The target is a DUF2249 domain-containing protein from a Gammaproteobacteria bacterium.

Target sequence: MLDEKFFDASEMEPPAPFEQALSLLAELRPGEYLRMAHRMIPWPLLEYCQQRNLEHRVQSGETAKYDILFWYKQDTDRISHLFRGEP

Starting antibody Fv, with its heavy (H:) and light (L:) chains each numbered sequentially: VH: QVQLPESGPRLVKPSETLSLTCSVSGESISNSKYSWTWIRQHPGKGLEWIGNIDYSGKTYYSPSLKTRLTISIDTSKNQFYLRLNSATAADTAVYYCARARVFYNDDGEPFSYIAVWGQGTTVTVSS VL: DIVMTQSPLSLPVTPGEPASISCRSSQSLLSEYDYYVLDWYLQKPGQSPQLLIYLAIVRDSGVPDRFSGSGSGTYFTLKISRVEAEDVGVYYCMQSVEYPPTFGQGTKVEIK

Co-folded model of the target and the binder:
Amino acid sequence: MLDEKFFDASEMEPPAPFEQALSLLAELRPGEYLRMAHRMIPWPLLEYCQQRNLEHRVQSGETAKYDILFWYKQDTDRISHLFRGEP
Amino acid sequence: QVQLPESGPRLVKPSETLSLTCSVSGESISNSKYSWTWIRQHPGKGLEWIGNIDYSGKTYYSPSLKTRLTISIDTSKNQFYLRLNSATAADTAVYYCARARVFYNDDGEPFSYIAVWGQGTTVTVSS
Amino acid sequence: DIVMTQSPLSLPVTPGEPASISCRSSQSLLSEYDYYVLDWYLQKPGQSPQLLIYLAIVRDSGVPDRFSGSGSGTYFTLKISRVEAEDVGVYYCMQSVEYPPTFGQGTKVEIK
Repeated sequence: MLDEKFFDASEMEPPAPFEQALSLLAELRPGEYLRMAHRMIPWPLLEYCQQRNLEHRVQSGETAKYDILFWYKQDTDRISHLFRGEP
Repeated sequence: QVQLPESGPRLVKPSETLSLTCSVSGESISNSKYSWTWIRQHPGKGLEWIGNIDYSGKTYYSPSLKTRLTISIDTSKNQFYLRLNSATAADTAVYYCARARVFYNDDGEPFSYIAVWGQGTTVTVSS
Repeated sequence: DIVMTQSPLSLPVTPGEPASISCRSSQSLLSEYDYYVLDWYLQKPGQSPQLLIYLAIVRDSGVPDRFSGSGSGTYFTLKISRVEAEDVGVYYCMQSVEYPPTFGQGTKVEIK
């Protein structure tokens, strides 16, 4: 089981969602994943992941419009049970 | 390993058209994530954004150059072009082509950052 | 057009010491979303510009961690925690929150 790091950005004022998400991603380790609840798709953050060894998935959120999952590629087979349909 | 060599005449006479080509290698110019950008730098001065074009041919031009400026793209040759009409000595500069990563806001207005630059080519406008 | 003003315009530095460059904009660079559209470039002598920082705070791939960006609203800072000889050149900030993108006038960093 991967350890969840949860970050609810849906009520935060800019630029806090972007800045804090970057900090959390920089500290993320294999065996963990970040679930970010947010009102919008953070396209530049997804681009950041593509330049690193991080995978992502945008899906319908439980409490906000979106949940964005971030994890290390090596953990992909351990996270797929959390996947939902895209919004 | 994207490379963006600029080419074209290094000397242009006043009143003639300054024309440059940027040849894109290492990826397709048709990638919708990018816009293809011209920037110039006058001798001893800072950087000036000139304009850009995306894969679909949509252009944005610097207001100060707009009336003389044409930027075009040829996806079959993987090239994009700068044409600046009625050249004057004030157009003497180093010209860079570049690849910008583009994002769009809700209004459809672009924003970008420029990670890949060509090596630059000096164009002199002189009799 | 958004006016970008850098300070200082000339910055003599001693290797091993910290350095700081500021960039002020005539209006907020906050996008409609979560980020400031402010980038930093370095042009080393005789070279093309290279991206250091984008979206105010994100280091480009391969940029040493001695470089950091910060700021909000209309005031932004690039810091070099320990200057090295290879850091000399002209630093430019650029906004693209509104077109046309505009650069600051540059800060020349040189060894004193």

All structures and binding effects described here come from computation, not from experiment.

What happens when H:Tyr113 to Trp, L:Tyr54 to Arg and L:Ile57 to Leu are made in the template, the best design so far? In CDR-H3, H:Tyr113 grazes the target's Glu47 and Gln51 (target residues carry no prefix). The framework residue L:Tyr54 grazes Tyr48 and Gln51, and L:Ile57 in CDR-L2 rests on Phe18, Glu19 and Leu22. The combination is predicted to impair binding. It yields no reliable bound structure, so the responsible change cannot be identified.

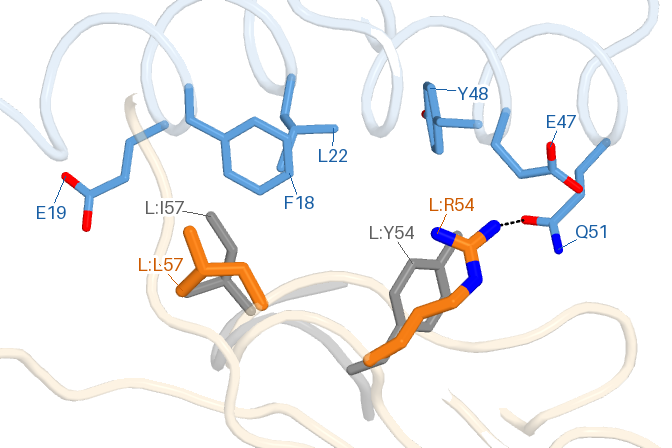
L:Ile57 to Leu and L:Tyr54 to Arg near Phe18, Leu22, Tyr48 and Gln51, with old side chains gray, new ones orange and target residues blue. Throughout, dashed lines are the polar contacts of just the one model drawn; some don't hold up in repeat predictions, and the text doesn't count them.

How does the template respond to L:Tyr35 to Gln together with L:Tyr54 to Arg? L:Tyr35, in CDR-L1, lies against Phe18 and Pro44, while L:Tyr54 skims Tyr48 and Gln51. This pair is computed to be strongly unfavorable, and the binder's placement becomes uncertain. Both changes replace a ring with a flexible polar side chain, which may cover the target's nonpolar surface poorly.

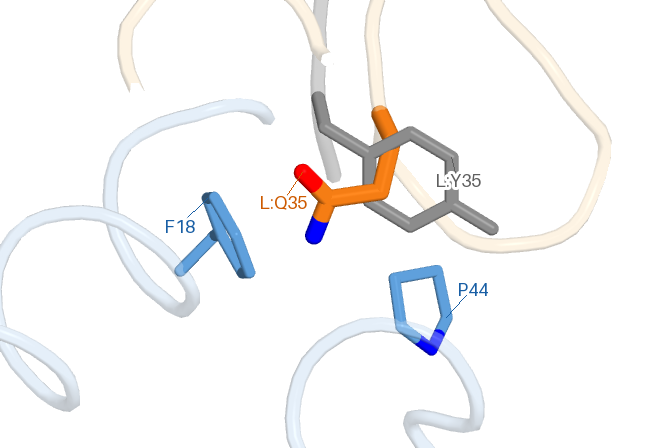
L:Tyr35 to Gln beside Phe18 and Pro44.

What follows from H:Arg101 to Gln, H:Tyr113 to Pro and L:Asp34 to Pro? H:Arg101 in CDR-H3 forms a salt bridge with Glu47, and H:Tyr113 brushes Glu47 and Gln51. L:Asp34 in CDR-L1 contacts Pro17 and Phe18 and hydrogen-bonds to His38. The trial is predicted to impair binding severely, with no dependable complex to inspect. Glutamine cannot supply the positive charge, and prolines restrict loop backbones, so several causes are plausible.

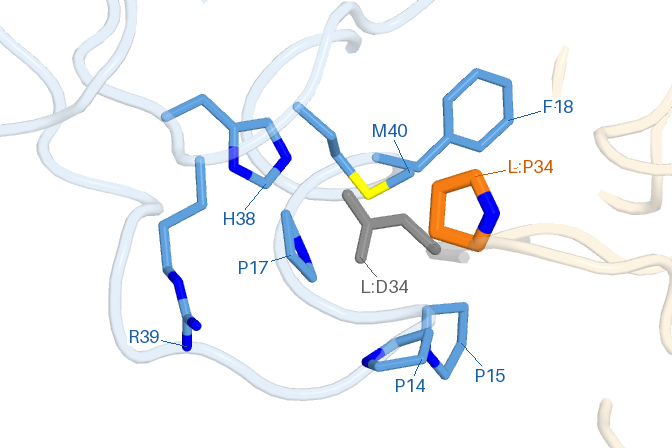
L:Asp34 to Pro with Pro17, Phe18, His38 and neighboring target residues.

Consider H:Phe103 to Tyr, L:Tyr54 to Lys and L:Val58 to Thr: what do they do together? H:Phe103 in CDR-H3 covers Trp43, Pro44 and Glu47, L:Tyr54 lightly meets Tyr48 and Gln51, and L:Val58 in CDR-L2 sits against Phe18 and Tyr48. The result is computed to be very unfavorable, and no binding geometry is well supported. The new hydroxyls might be costly to bury against aromatic rings, though the lysine could also be responsible.

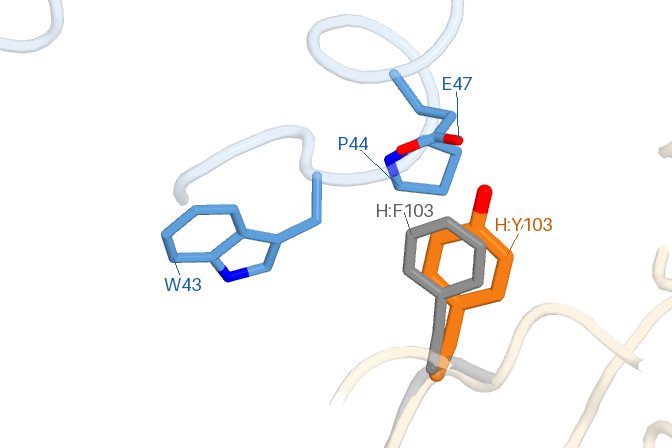
H:Phe103 to Tyr, laid onto the template's pose, beside Trp43, Pro44 and Glu47.

What is the effect of L:Asp34 to Ser, L:Tyr35 to Leu and L:Leu55 to Phe? L:Asp34 holds the hydrogen bond to His38, while L:Tyr35 and the CDR-L2 residue L:Leu55 both lean on Phe18 and Pro44. Predicted binding is about the same, so the template stays. L:Ser34 loses the hydrogen bond and touches Pro14 and Pro17. L:Leu35 and L:Phe55 keep their predecessors' partners, and L:Tyr33 gains Trp43 and Pro44. The surface formed by Phe18 and Pro44 seems to accept either aromatic or aliphatic cover.

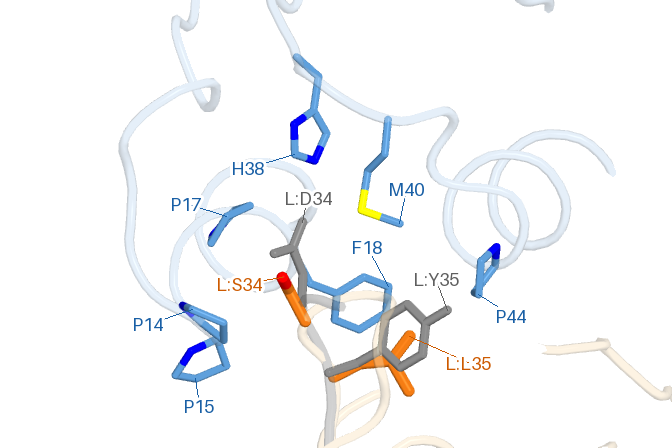
L:Asp34 to Ser and L:Tyr35 to Leu near Pro14, Pro17, Phe18, His38 and Pro44.

How do H:Lys33 to His, L:Leu55 to Tyr and L:Val58 to Asp fare? H:Lys33 in CDR-H1 only just reaches Glu47 and Gln50. L:Leu55 and L:Val58 both contact Phe18, along with Pro44 and Tyr48, respectively. A large impairment of binding is predicted, and the complex cannot be modelled with confidence. A carboxylate beside aromatic rings is a reasonable suspect, because burying charge is expensive, but it is not tested alone.

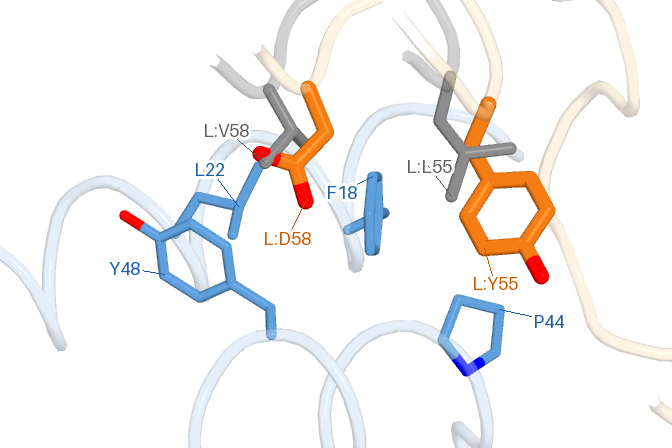
L:Val58 to Asp and L:Leu55 to Tyr near Phe18, Leu22, Pro44 and Tyr48.

What comes of H:Tyr113 to Phe, L:Asp34 to Thr and L:Tyr36 to Val? H:Tyr113 skirts Glu47 and Gln51, L:Asp34 meets Pro17, Phe18 and His38, and L:Tyr36 in CDR-L1 rests on Pro15. The set is computed to be roughly neutral and is not kept. H:Phe113 has no lasting target contact, L:Thr34 touches Met40 instead of the old partners, and L:Val36 still reaches Pro15. Again the hydrogen bond to His38 appears dispensable.

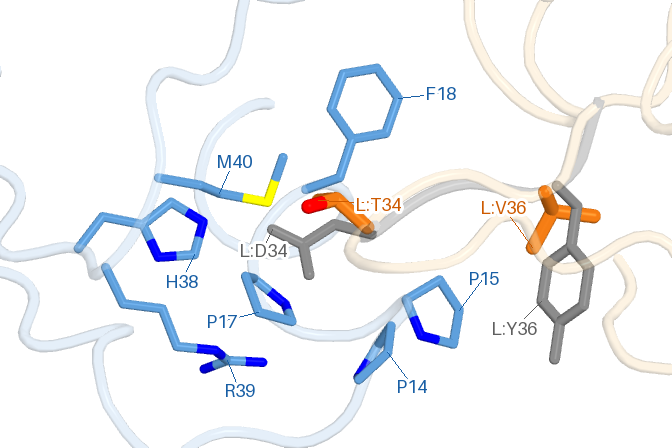
L:Asp34 to Thr and L:Tyr36 to Val near Pro15, His38 and Met40.

Where do H:Arg101 to Ile, H:Phe103 to Tyr and L:Tyr35 to Arg lead? The original residues provide, in turn, the salt bridge to Glu47, contact with Trp43, Pro44 and Glu47, and cover for Phe18 and Pro44. The changes are computed to be highly unfavorable, leaving no trustworthy bound arrangement. Removing charge from an acidic partner while adding it at a nonpolar patch probably mismatches both sites.

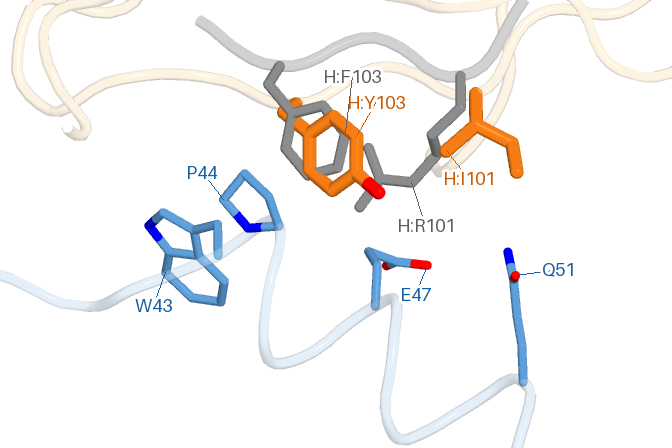
H:Phe103 to Tyr and H:Arg101 to Ile near Trp43, Pro44, Glu47 and Gln51.

What about L:Asp34 to Tyr, L:Tyr35 to Leu and L:Tyr54 to Ser? Beforehand, L:Asp34 bonds to His38, L:Tyr35 lies on Phe18 and Pro44, and L:Tyr54 brushes Tyr48 and Gln51. This trial is predicted to impair binding greatly, and the binder's position is unresolved. Since L:Leu35 was tolerated earlier, suspicion falls more on the bulk of L:Tyr34 or the loss of the L:Tyr54 ring.

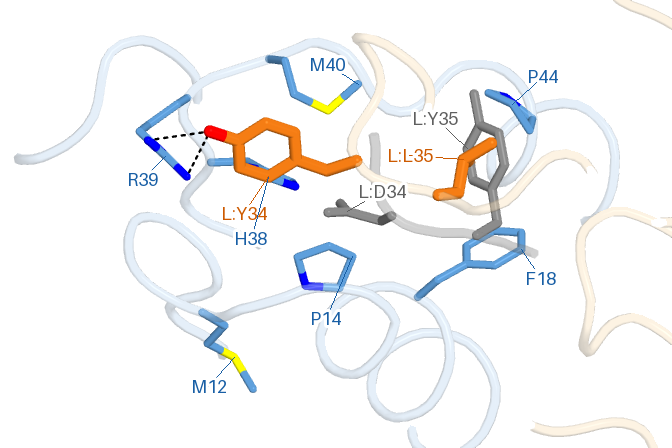
L:Asp34 to Tyr and L:Tyr35 to Leu near Pro14, Phe18, His38, Met40 and Pro44.

How does the design do with L:Asp34 to Glu, L:Ala56 to Met and L:Ile57 to Leu? L:Asp34 contacts Pro17, Phe18 and His38, L:Ala56 in CDR-L2 has no stable partner, and L:Ile57 meets Phe18, Glu19 and Leu22. Together they are predicted to improve binding greatly, and this variant becomes the template. L:Glu34 forms a salt bridge with Arg39 and lies against Pro14 and Met40, L:Met56 reaches Pro15, and L:Leu57 keeps the isoleucine's partners. L:Tyr35 gains Pro42, although H:Phe103 loses Trp43 and Pro44. The longer acid and the methionine probably reach surface that their predecessors could not, but their contributions cannot be separated.

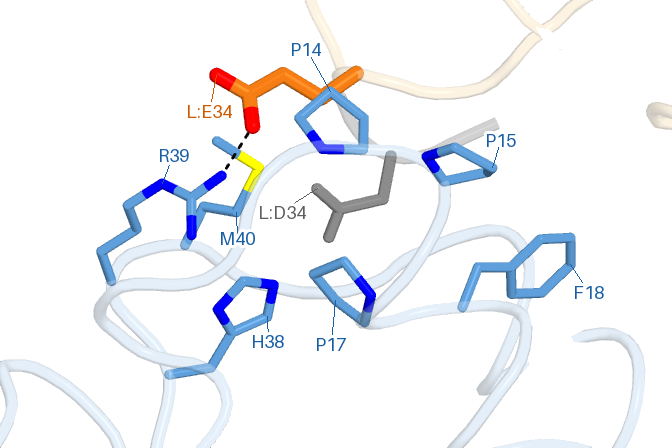
L:Asp34 to Glu near Pro14, His38, Arg39 and Met40.

What do H:Tyr55 to His, H:Glu109 to Asp and L:Val58 to Ala bring to this template? The heavy-chain residues, in CDR-H2 and CDR-H3, make no persistent target contact, while L:Val58 now touches Phe18, Leu22 and Tyr48. The trial is computed to be favorable, and all three changes are carried forward. L:Ala58 keeps the valine's partners, and the new heavy-chain residues remain out of contact. H:Phe103 regains Trp43 and Pro44, while L:Tyr35 loses Pro42 and L:Tyr54 loses a hydrogen bond to Gln51. A smaller residue at L:58 may let the interface settle more comfortably, though indirect heavy-chain effects are possible.

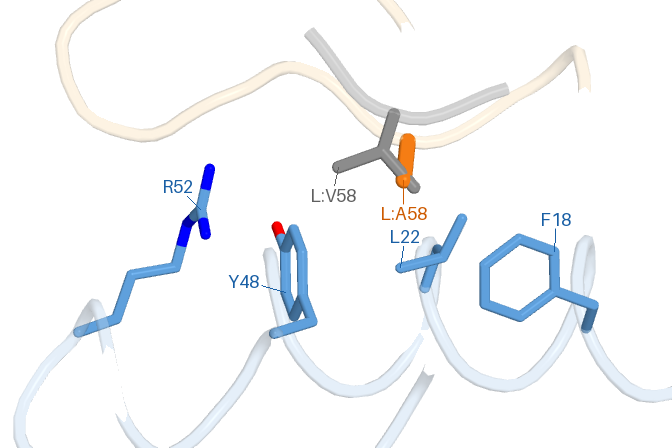
L:Val58 to Ala near Phe18, Leu22, Tyr48 and Arg52.

What results from H:Asp54 to Tyr and L:Asp60 to Ala? H:Asp54 in CDR-H2 has no regular contact with the target, and L:Asp60 in CDR-L2 grazes Gln51 and Arg52. Little difference in binding is predicted, and the template is retained. H:Tyr54 also lacks a partner, and L:Ala60 just reaches Arg52. H:Tyr104 picks up Trp43 and Pro44, and H:Tyr113 hydrogen-bonds to Glu47, yet these added contacts bring no clear predicted benefit.

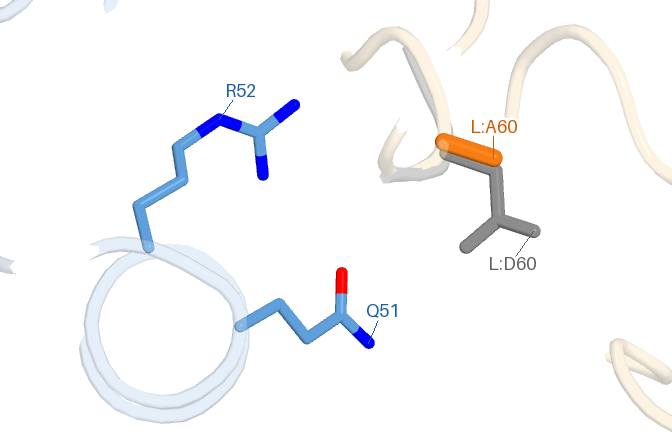
L:Asp60 to Ala beside Gln51 and Arg52.

How do H:Phe103 to Leu, H:Tyr113 to Gln and L:Arg59 to Tyr play out? H:Phe103 rests on Trp43 and Pro44, H:Tyr113 skims Glu47, and L:Arg59 in CDR-L2 makes a backbone hydrogen bond to Arg52. The combination is computed to be unfavorable and is set aside. H:Leu103 has no steady hold on the target, H:Gln113 grazes Gln51, and L:Tyr59 preserves the backbone bond. The contact lost at H:103 is a likely cause, even though H:Tyr104 and L:Tyr33 now reach Trp43.

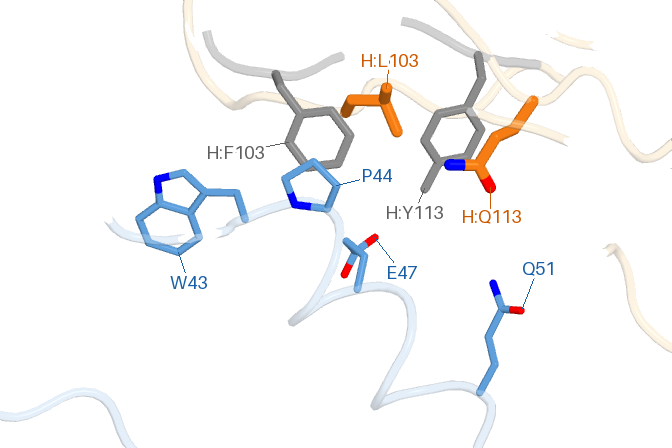
H:Phe103 to Leu and H:Tyr113 to Gln near Trp43, Pro44, Glu47 and Gln51.

What happens with H:Phe103 to Tyr, L:Ala58 to Ile and L:Arg59 to Asp? H:Phe103 covers Trp43 and Pro44, L:Ala58 nestles against Phe18, Leu22 and Tyr48, and L:Arg59 bonds to Arg52. Binding is predicted to be sharply impaired. H:Tyr103 and L:Ile58 keep the same partners, but L:Asp59 loses the backbone bond and scarcely meets Arg52, despite their opposite charges. L:Glu34 also loses its salt bridge, and L:Met56 leaves Pro15. The bulkier L:Ile58 may push the light chain out of position, although no change is isolated.

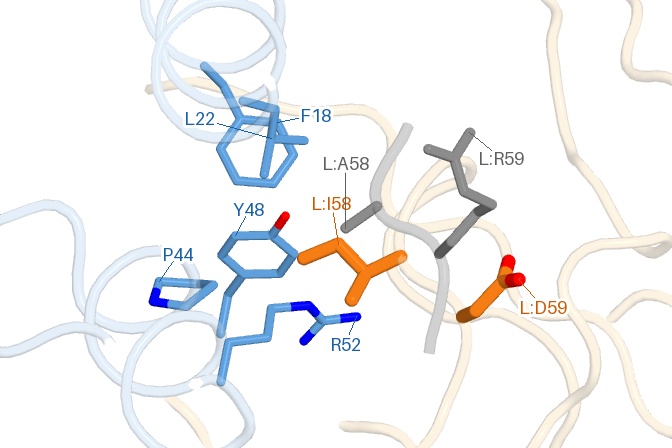
L:Ala58 to Ile and L:Arg59 to Asp near Phe18, Leu22, Tyr48 and Arg52.

What is the outcome of H:Lys58 to Ser with L:Tyr33 to Met? H:Lys58 in CDR-H2 has no consistent target partner, and L:Tyr33 in CDR-L1 now only brushes Met40. The pair is predicted to improve binding and passes into the template. H:Ser58 stays out of contact, while L:Met33 settles on Trp43 and Pro44. A flexible nonpolar side chain may fit this surface better than a rigid ring, though the serine could contribute indirectly.

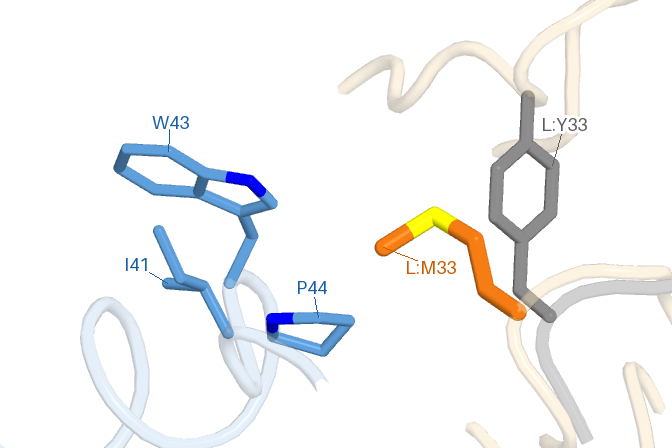
L:Tyr33 to Met near Ile41, Trp43 and Pro44.

How does the template take H:Phe103 to Ile, H:Asp106 to Glu and H:Phe111 to Ile, all in CDR-H3? H:Phe103 contacts Trp43, Pro44 and Glu47, H:Asp106 has no stable partner, and H:Phe111 grazes Pro44. These changes are computed to be favorable and are adopted. H:Ile103 keeps the ring's partners, H:Glu106 hydrogen-bonds to Trp43, and H:Ile111 sits against Pro44. H:Tyr113 gains a hydrogen bond to Gln51, while H:Lys33 loses a salt bridge to Glu47 and L:Met33 leaves Trp43. The longer acid and compact isoleucines probably fit this helix more closely. Since leucine at H:103 lost contact earlier, shape or the surrounding loop seems to matter as well as hydrophobicity.

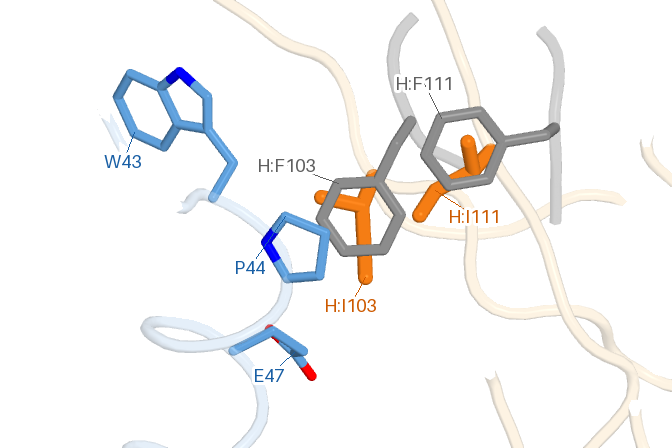
H:Phe103 to Ile and H:Phe111 to Ile near Trp43, Pro44 and Glu47.

That variant is the best design overall, with a confidently modelled interface and far better predicted binding than the start: VH: QVQLPESGPRLVKPSETLSLTCSVSGESISNSKYSWTWIRQHPGKGLEWIGNIDHSGSTYYSPSLKTRLTISIDTSKNQFYLRLNSATAADTAVYYCARARVIYNEDGDPISYIAVWGQGTTVTVSS VL: DIVMTQSPLSLPVTPGEPASISCRSSQSLLSEMEYYVLDWYLQKPGQSPQLLIYLMLARDSGVPDRFSGSGSGTYFTLKISRVEAEDVGVYYCMQSVEYPPTFGQGTKVEIK

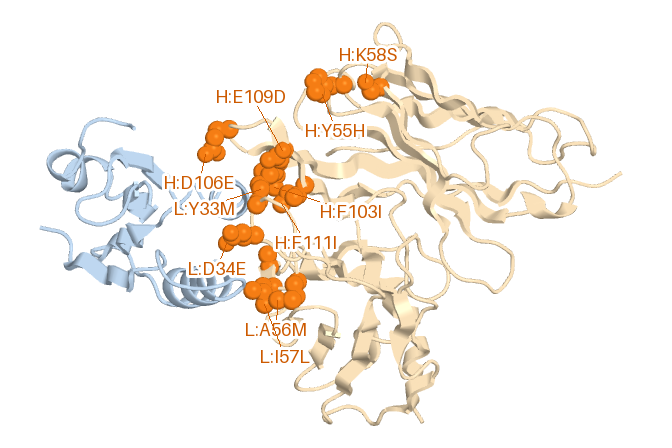
The whole final complex, with the target pale blue, the binder pale orange and side chains that differ from the start as orange spheres.

For this target, the predictions favor nonpolar cover for Phe18 and Pro44, supplied by tyrosine or leucine at L:35, leucine or phenylalanine at L:55, leucine at L:57, methionine at L:33 and isoleucines at H:103 and H:111. They favor a small alanine at L:58 against Phe18 and Tyr48, and methionine at L:56 reaching Pro15. Around this core they favor well-placed polar partners: H:Arg101 for Glu47, L:Glu34 for Arg39, H:Glu106 for Trp43, L:Tyr54 and H:Tyr113 for Gln51, and the backbone bond between L:59 and Arg52.

The predictions disfavor replacing H:Arg101 or L:Tyr54, and placing glutamine or arginine at L:35, proline or tyrosine at L:34, tyrosine or leucine at H:103, or a polar or bulky residue at L:58. Because every change was tried alongside others, these preferences describe patterns across combinations rather than the effects of single residues.